Editing a nanobody against a nematode protein

The starting design is a nanobody modelled with its CDR3 loop lying along an exposed strand of its target, a nucleotide-diphospho-sugar transferase domain-containing protein from the Meloidogyne incognita group. Every structure and change in binding here is computed, and none has been measured.

Target sequence: MFRRHCVVVEWMSQHSEFEWILFIDGDMAVVNPNHSLFEYINGERIIFIDRIFNNEIMAGSYLVKNTIYGRNFLNDWANYFYKLPKSFHGTDNGAIHGLFMEKFSSQEHRNKCQHLWEISKNFGDLEIFTVCVRHFIEKQMVNRTFDEGKVRVLPKAAGWVRDGGHTETKFSTKDFMFHGWKAS

Starting nanobody: QVQLVETGGGLVQTGGSLRLSCKASGRTSSISVMGWFRQAPGKERDFVAKIKWKDGTTTYADSVKGRFTISRDNASNMVYLLMNNLKPEDTAVYYCAASVPSPAGRGILGFPMYWGQGTQVTVSS

Backbone model:
């Protein structure tokens, strides 16, 4: 299983006093503590962000409500480890796209994208799989949401993460979190 | 350390109006966002409206846009929900909610929301 997502589920189970959880990859940090993540929450159970520089749903940070739905979503993602193709699969960054196809698209559409994933040899091929996934799942979206509003994917630059290392943009006091930092 | 008390619920006819009030007390200087959620019988608690405490920016659920208005009075630590053109599907327990700034850090960060006890709104046909 993908360890980082199953660790989040275990943490959520041990900390029922926290209704919402922010997961943050090790190369990101909260840099504006005067900001509330409630600004992004409108009744969802889990919230993702589109990455600025490619077509990926960001695997490195998300908001999750500490409910059965939220924990099940993360468990399904963590267990997607056992469904990875033997190709250049992208680990949990690839798997989140496979999971979205499984949950929010038809088997017919999933089969079309699955082939591209199974023959992937590099990041360029993986991007083709990702674009295929985005093409089909975006037809199922209502106001950037899936599953009757329970799952939201915030559009590029509308989330809490800024990809400063990829954009050469300057850090701003309006940025909630800065991606691309290292703890050294 | 933040207490929220809702008032203003009741019975109202379809097409009618109601104003809910929520008073915040305790460590209110840490509040950054306040809002309203509702829970109909047999359903999960749903978002209704929120307001950023310092600049007044508002956000509404699609189902209430144009009918409901959230507002605040910082001097009295009050937030209000004016509900116009009420429909039977608006029948629910309405909860006031407040949040504080997220903690600094990385990894897994939990943050709480503070809730009131709720006030019943019933819209009759």
């Amino acid at each position: 299983m993908f360890r980082r997502h199953c660790v989040v589920v275990e943490w959520m189970s041990q900390h029922s006093e926290f209704e919402w959880i922010l997961f943050i990859d090790g190369d990101m940090a909260v840099v504006n503590p005067n900001h509330s993540l409630f600004e992004y929450i409108n009744g969802e159970r889990i919230i993702f962000i589109d990455r600025i520089f490619n077509n990926e749903i960001m695997a490195g940070s998300y908001l999750v409500k500490n409910t059965i739905y939220g924990r099940n979503f993360l468990n399904d993602w963590a267990n997607y480890f056992y469904k990875l193709p033997k190709s250049f699969h992208g680990t949990d960054n690839g798997a989140i796209h496979g999971l979205f196809m499984e949950k929010f698209s038809s088997q017919e559409h999933r089969n079309k994208c699955q082939h591209l994933w199974e023959i992937s040899k590099n990041f360029g091929d993986l991007e083709i799989f990702t674009v295929c996934v985005r093409h089909f799942i975006e037809k199922q979206m209502v106001n950037r949401t899936f599953d009757e509003g329970k799952v939201r994917v915030l559009p590029k630059a509308a989330g809490w993460v800024r990809d400063g290392g990829h954009t050469e943009t300057k850090f701003s006091t309006k940025d909630f979190m800065f991606h691309g930092w290292k703890a050294s | 350390q933040v207490q929220l008390v809702e008032t203003g619920g009741g019975l109202v006819q379809t097409g009618g109006s109601l104003r809910l009030s929520c008073k915040a007390s305790g460590r209110t200087s840490s509040i950054s966002v306040m809002g309203w959620f509702r829970q109909a019988p047999g359903k999960e608690r749903d978002f209704v409206a929120k307001i950023k405490w310092k600049d007044g920016t508002t956000t509404y659920a699609d189902s209430v846009k144009g009918r409901f208005t959230i507002s605040r009075d910082n001097a009295s630590n009050m937030v209000y929900l004016l509900m116009n053109n009420l429909k039977p599907e608006d029948t629910a327990v309405y909860y006031c909610a407040a949040s504080v700034p997220s903690p600094a850090g990385r990894g897994i960060l939990g943050f709480p929301m503070y809730w009131g006890q709720g006030t019943q709104v019933t819209v009759s046909s």

Numbering runs sequentially along each chain, with no antibody scheme. Binder Gly107, Leu109 and Phe111 form backbone hydrogen bonds with target Ile24, Leu22 and Trp20. Nearby, binder Val33, Phe37, Lys50, Ser99 and Met113 surround Phe38 on a target helix. Each round edits the best design so far, called the parent.

1. Binder Val33 in CDR1 packs on target Phe38, while in CDR3 Ser102 hydrogen-bonds to the target backbone at His35 and Leu37, and Arg106 to that at Gly26. How should V33Y + S102N + R106L rank against the parent? Far below it, by prediction. The variant has no reliable placement on the target. Crowding or lost hydrogen bonds could be responsible, but no single edit can be blamed.

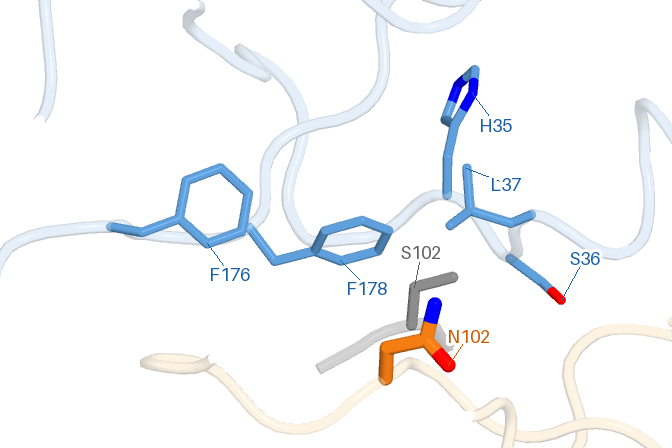
S102N near target His35, Leu37 and Phe176, with the old side chain gray, the new one orange and target residues blue. These views use one predicted model apiece and draw its polar contacts as dashes; the text follows the consensus of the predictions, so the two can differ.

2. Ala104 in CDR3 only brushes target Val30 and Pro33. Could A104I give the binder a tighter hold? No, the predicted hold is looser. The model cannot place the variant with confidence, perhaps because a larger, branched side chain fits this stretch of loop poorly.

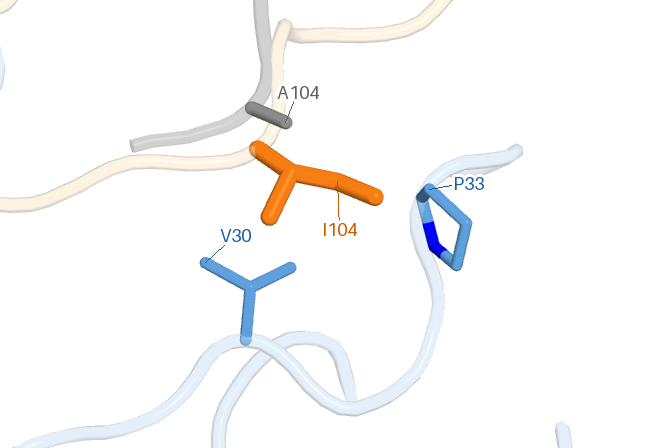
A104I beside target Val30 and Pro33.

3. Binder Ser102 rests on target Leu37 and Phe176, Gly107 pairs with target Ile24, and Phe111 packs on target Trp20, Leu37 and Ile41. If S102Y + G107L + F111Y were made, would binding suffer? Yes, severely, according to the prediction. No dependable pose emerges. All three edits add bulk at close contacts, and their effects cannot be separated.

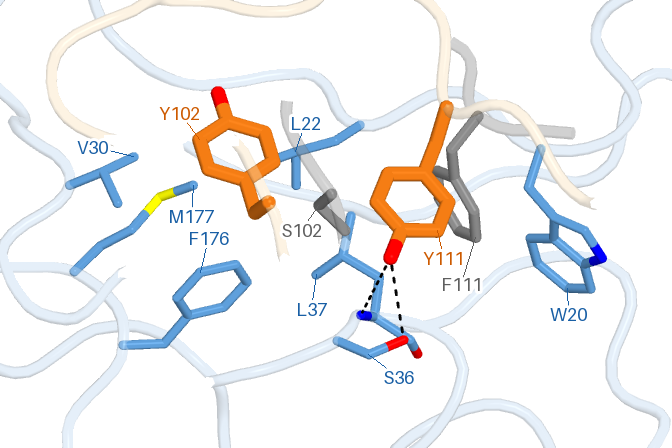
F111Y and S102Y near target Trp20, Leu22, Leu37 and Phe176.

4. Binder Gly107 holds target Ile24 through its backbone. Where does G107S alone land relative to the parent? Far below it in predicted binding, with no trustworthy pose. Since even serine is costly, the position probably needs glycine's tiny size or backbone freedom, which would also fit the result with leucine.

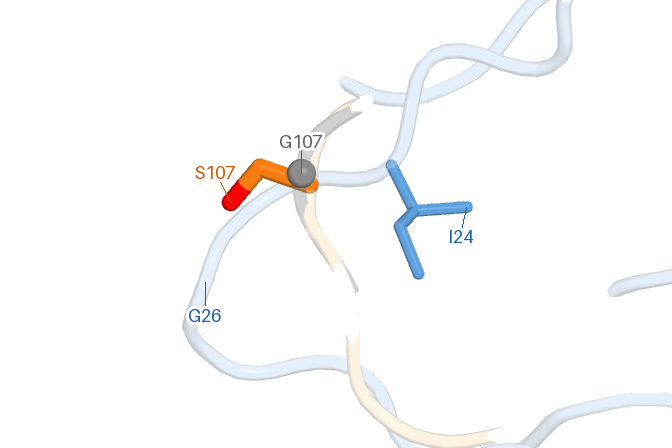
G107S beside target Ile24 and Gly26.

5. Pro101 in CDR3 packs on target Asn34. How should P101V rank against the parent? It is predicted to fall far below. Its placement is uncertain. Valine is similar in size but lacks the ring that restrains the backbone, so proline may be setting the loop's shape.

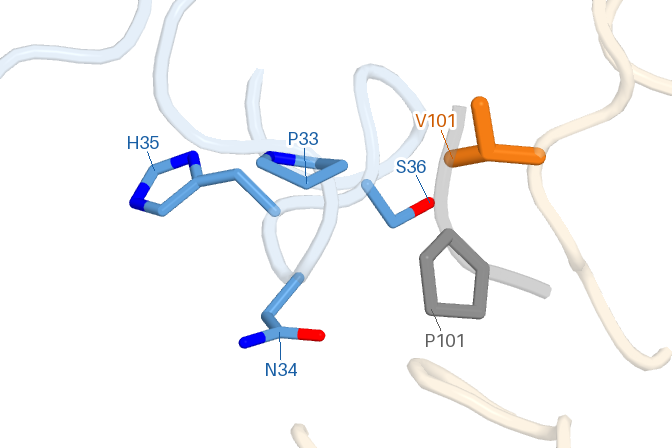
P101V, laid onto the parent's pose, near target Pro33, Asn34 and His35.

6. Binder Phe111 sets its ring among target Trp20, Leu37 and Ile41. Could F111L tighten the hold? Yes, the predicted hold is tighter, and this variant becomes the parent. Leu111 keeps the backbone bond to Trp20 and packs on target Trp20, Leu37 and Leu63. Binder Asp46 gains a salt bridge with target Arg45, while Gly105 loses its bond to target Val30. A smaller, flexible hydrophobe may settle into this patch more easily than a ring.

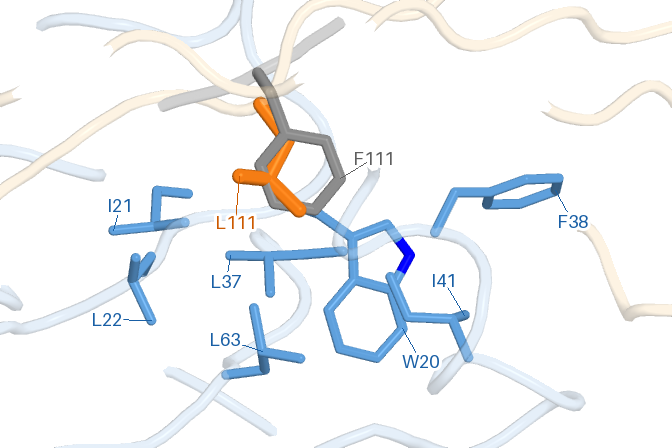
F111L among target Trp20, Leu37, Ile41 and Leu63.

7. Binder Leu109 pairs with the backbone of target Leu22 and packs on Leu22 and Ile24. If L109D were made, would binding suffer? Yes, a large loss is predicted. The variant finds no convincing pose, probably because burying a charge against these oily side chains is costly.

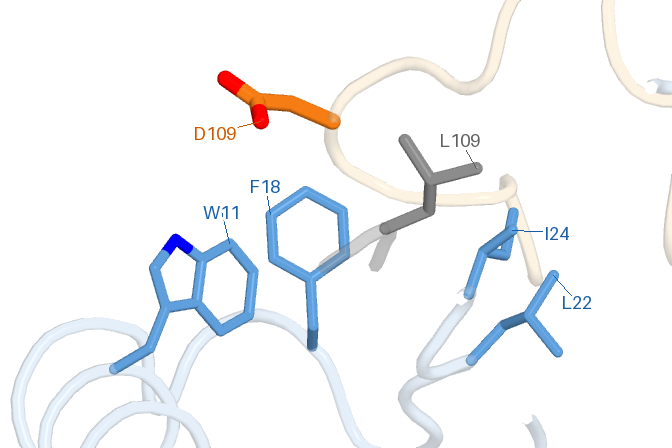
L109D, laid onto the parent's pose, near target Leu22 and Ile24.

8. With binder Leu109 still resting on target Leu22 and Ile24, where does L109I land? Above the parent in the prediction, so the edit is carried forward. Ile109 keeps both the backbone bond and the packing with Leu22, but no longer packs on Ile24. Contacts alone do not explain the gain; isoleucine's preference for an extended backbone may help the strand pairing.

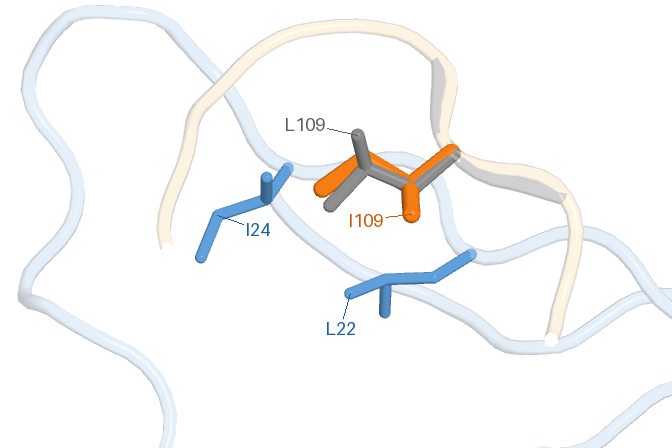
L109I beside target Leu22 and Ile24.

9. Thr57 in CDR2 makes no lasting contact with the target. How should T57S rank? About level with the parent in predicted binding, and the edit is not kept. Serine makes no steady contact either, so removing a methyl group here probably matters little.

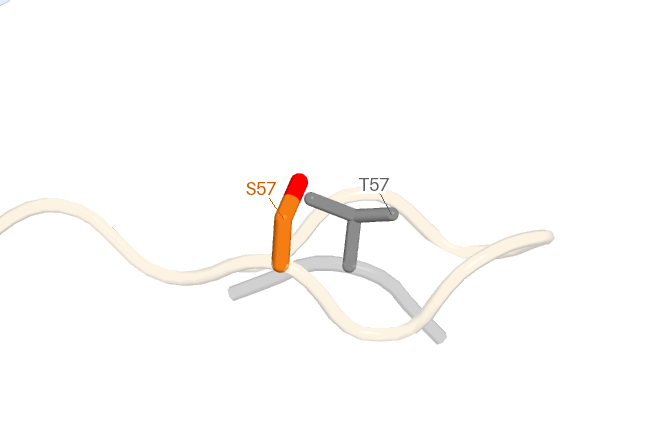
T57S, with no target residue close enough to be drawn.

10. Ser32 in CDR1 just grazes target Ser36. Could S32D give a tighter hold? No, the predicted hold is much looser. The binder cannot be positioned reliably. Repulsion from nearby target Glu39 is one possibility, and disturbance of CDR1 is another.

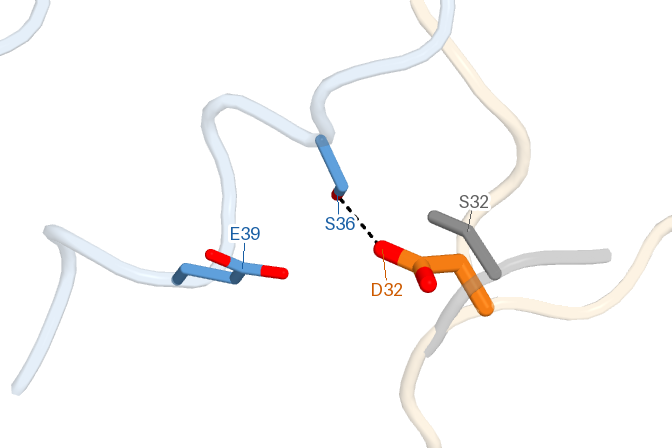
S32D near target Ser36 and Glu39.

11. Gly105 in CDR3 makes only slight contact with target Ile24. If G105D were made, would binding suffer? Yes, the model expects it to. Asp105 hydrogen-bonds to target Trp11, but the pose shifts, and binder Asp46 loses its salt bridge with target Arg45, as does Lys50 its bond to the target's Ile41 backbone. The new bond apparently fails to repay that rearrangement.

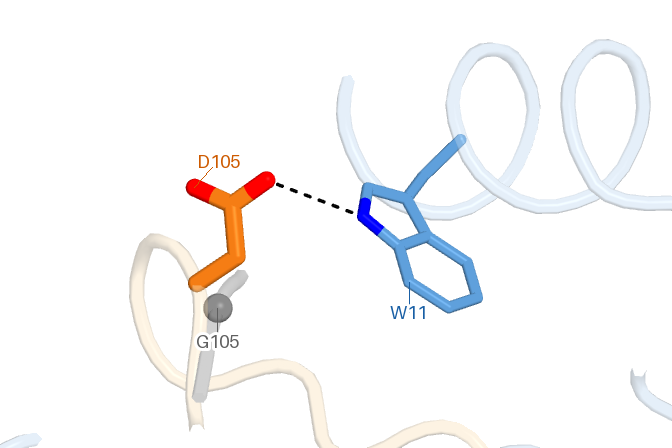
G105D beside target Trp11, with the old binder laid onto the new pose.

12. Binder Ser32 lies at the rim, lightly touching target Ser36. Where does S32G land? Below the parent, by prediction. Gly32 still grazes Ser36, but binder Ser99 loses its hydrogen bond there and the Asp46 salt bridge disappears, despite some new packing elsewhere. Taken with the aspartate result, this suggests that serine helps keep CDR1 in shape.

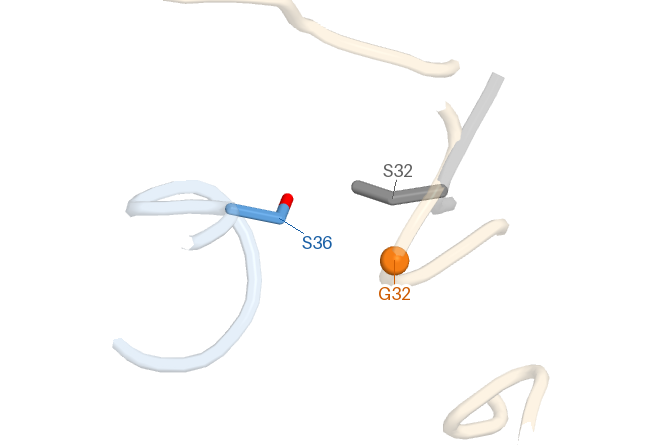
S32G beside target Ser36.

13. Binder Val33 and Ser99 pack on target Phe38, Ser99 also hydrogen-bonds to target Ser36, and Pro112 in CDR3 has no steady partner. How should V33T + S99L + P112R rank? Far above the parent in predicted binding, and all three edits are carried forward. Thr33 stays on Phe38, Leu99 spans target Asn34, Leu37 and Phe38, and Arg112 packs on target Glu17 and Phe18. The pose shifts, bringing framework Phe37 onto target Ile41 and Phe47 onto Phe38 and Glu39, while salt bridges to target Arg45 are lost. Broader packing plausibly outweighs that loss, though no edit can be credited alone.

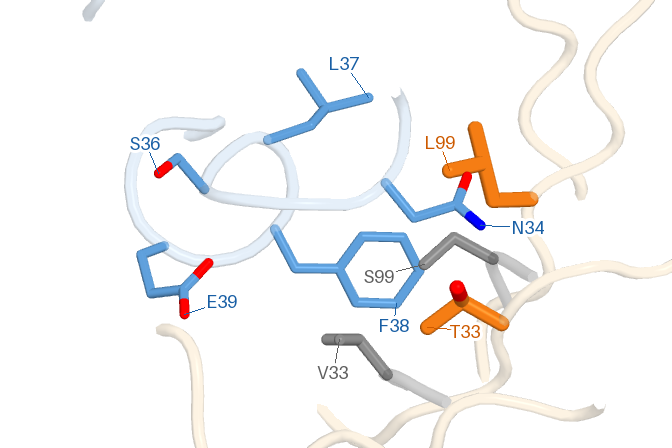
S99L and V33T near target Asn34, Leu37 and Phe38.

14. In CDR3, Ala98 skims target Phe38, Ile109 pairs with target Leu22, and Met113 packs on target Glu19 and Phe38. Could A98Y + I109W + M113W tighten the hold? No, it is predicted to loosen. Tyr98 finds no steady partner, although Trp109 extends to target Ile24, Val30, Pro33 and Phe176, and Trp113 hydrogen-bonds to Glu19. Binder Phe37 leaves target Ile41 and Phe47 leaves Glu39, so the added bulk may unseat the framework.

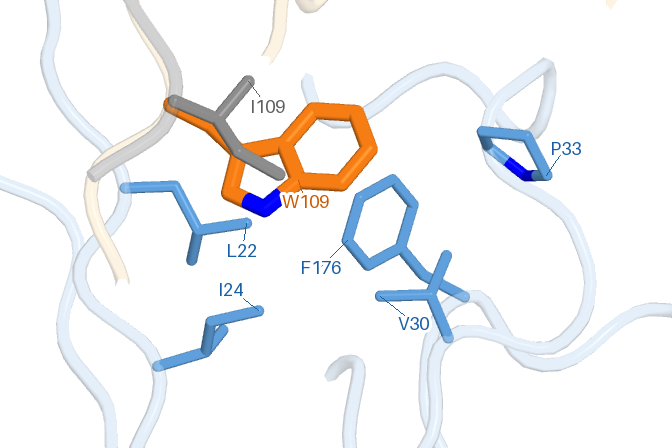
I109W among target Leu22, Ile24, Val30, Pro33 and Phe176.

15. Binder Leu99 covers target Asn34, Leu37 and Phe38, Ile109 rests on target Leu22, and Arg112 on target Glu17 and Phe18. If L99V + I109Q + R112H were made, would binding suffer? Yes, the computed loss is large. Gln109 and His112 keep their partners, with His112 also bonding to the Glu17 backbone, but Val99 reaches only Phe38. The pose shifts and the recently gained framework packing goes. Shorter reach at 99 and polarity at 109 could both contribute.

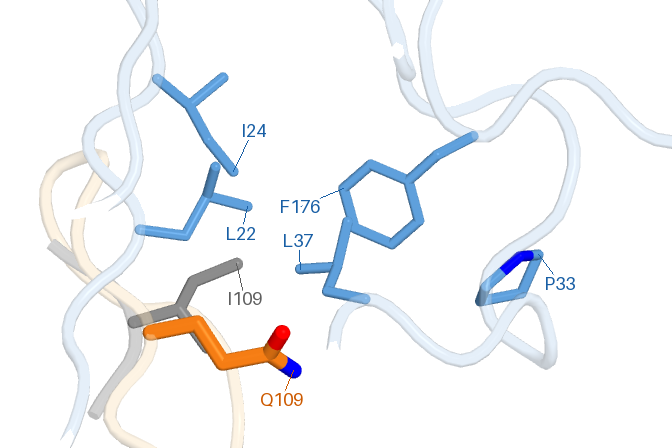
I109Q near target Leu22, Ile24 and Leu37.

16. Gly35 in CDR1 lightly touches target Phe38, binder Ile109 lies on target Leu22, and Met113 on target Glu19 and Phe38. Where does G35S + I109V + M113P land? Far below the parent, as modelled. Ser35 still only skims Phe38 and Val109 keeps its contacts, but binder Pro113, Thr33 and Phe47 no longer pack on Phe38. Uncovering that ring is a likely cause, whichever edit is responsible.

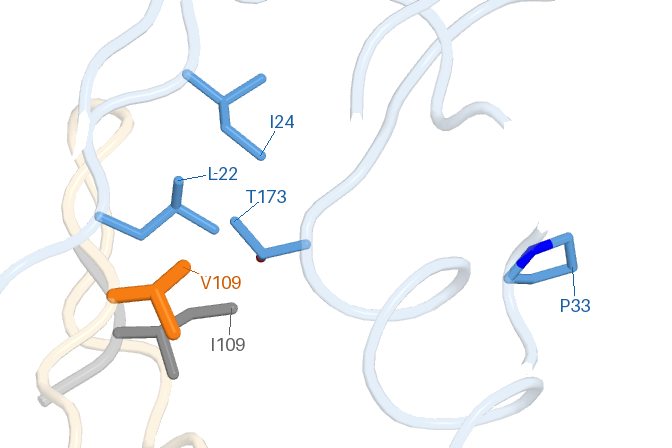
I109V near target Leu22 and Ile24.

17. Binder Gly35 borders target Phe38, Leu99 spans target Asn34, Leu37 and Phe38, and Ala104 now packs on target Trp11. How should G35P + L99I + A104L rank? Far below the parent in predicted binding. Pro35 packs on Phe38 and Leu104 adds target Phe18, but Ile99 retains only Phe38. The pose shifts, taking binder Thr33 and Phe47 off that ring. Like valine, isoleucine may branch too near the backbone to stand in for Leu99, though the edits remain confounded.

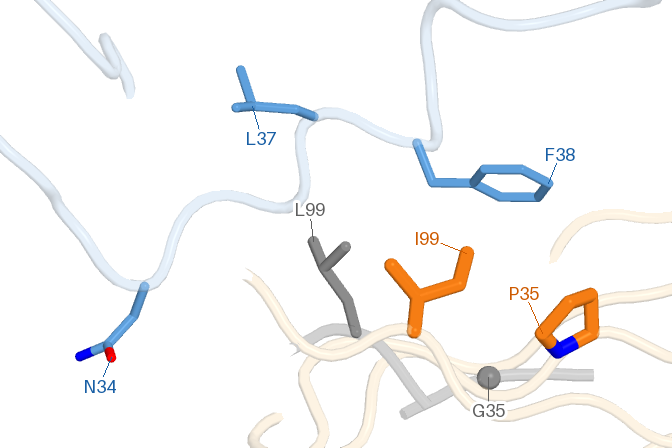
L99I and G35P near target Asn34, Leu37 and Phe38.

The best design overall comes from round 13 and carries V33T + S99L + L109I + F111L + P112R. Its interface is modelled with confidence, and its predicted binding is far better than that of the starting design.

Final nanobody: QVQLVETGGGLVQTGGSLRLSCKASGRTSSISTMGWFRQAPGKERDFVAKIKWKDGTTTYADSVKGRFTISRDNASNMVYLLMNNLKPEDTAVYYCAALVPSPAGRGIIGLRMYWGQGTQVTVSS

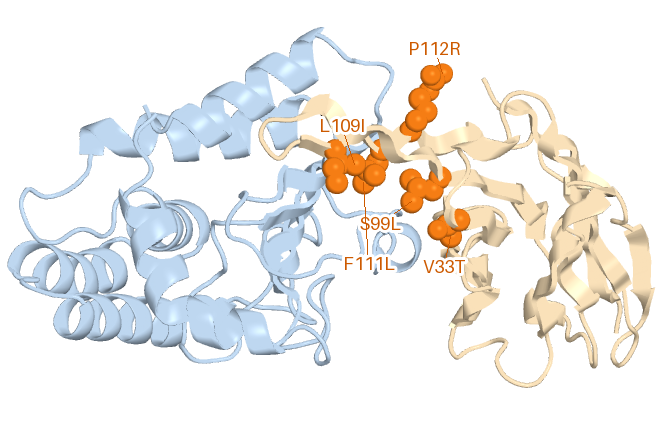
The final complex, with the target pale blue, the binder pale orange and side chains that differ from the start as orange spheres.

The predictions favor a binder that pairs its CDR3 backbone with the target strand at Trp20, Leu22 and Ile24. That pairing is best served by glycine at binder position 107 and medium-sized hydrophobes further along, with isoleucine at 109 and leucine at 111. Beside it, binder Ile108 covers target Val7, Val8 and Trp11.

They also favor close, largely nonpolar packing around target Phe38, supplied by binder Thr33, Phe37, Phe47, Leu99 and Met113. At the edges, binder Lys50 forms a salt bridge with target Glu39, and Arg112 lies on target Glu17 and Phe18. Support for Thr33, Leu99 and Arg112 applies to them as a set.

The predictions argue against a charge at binder position 109, isoleucine at 104, and replacing Ser32, Pro101, Gly105 or Gly107, even where their contacts look minor. New contacts do not appear worth having when they pull the framework away from target Phe38, Glu39 and Ile41.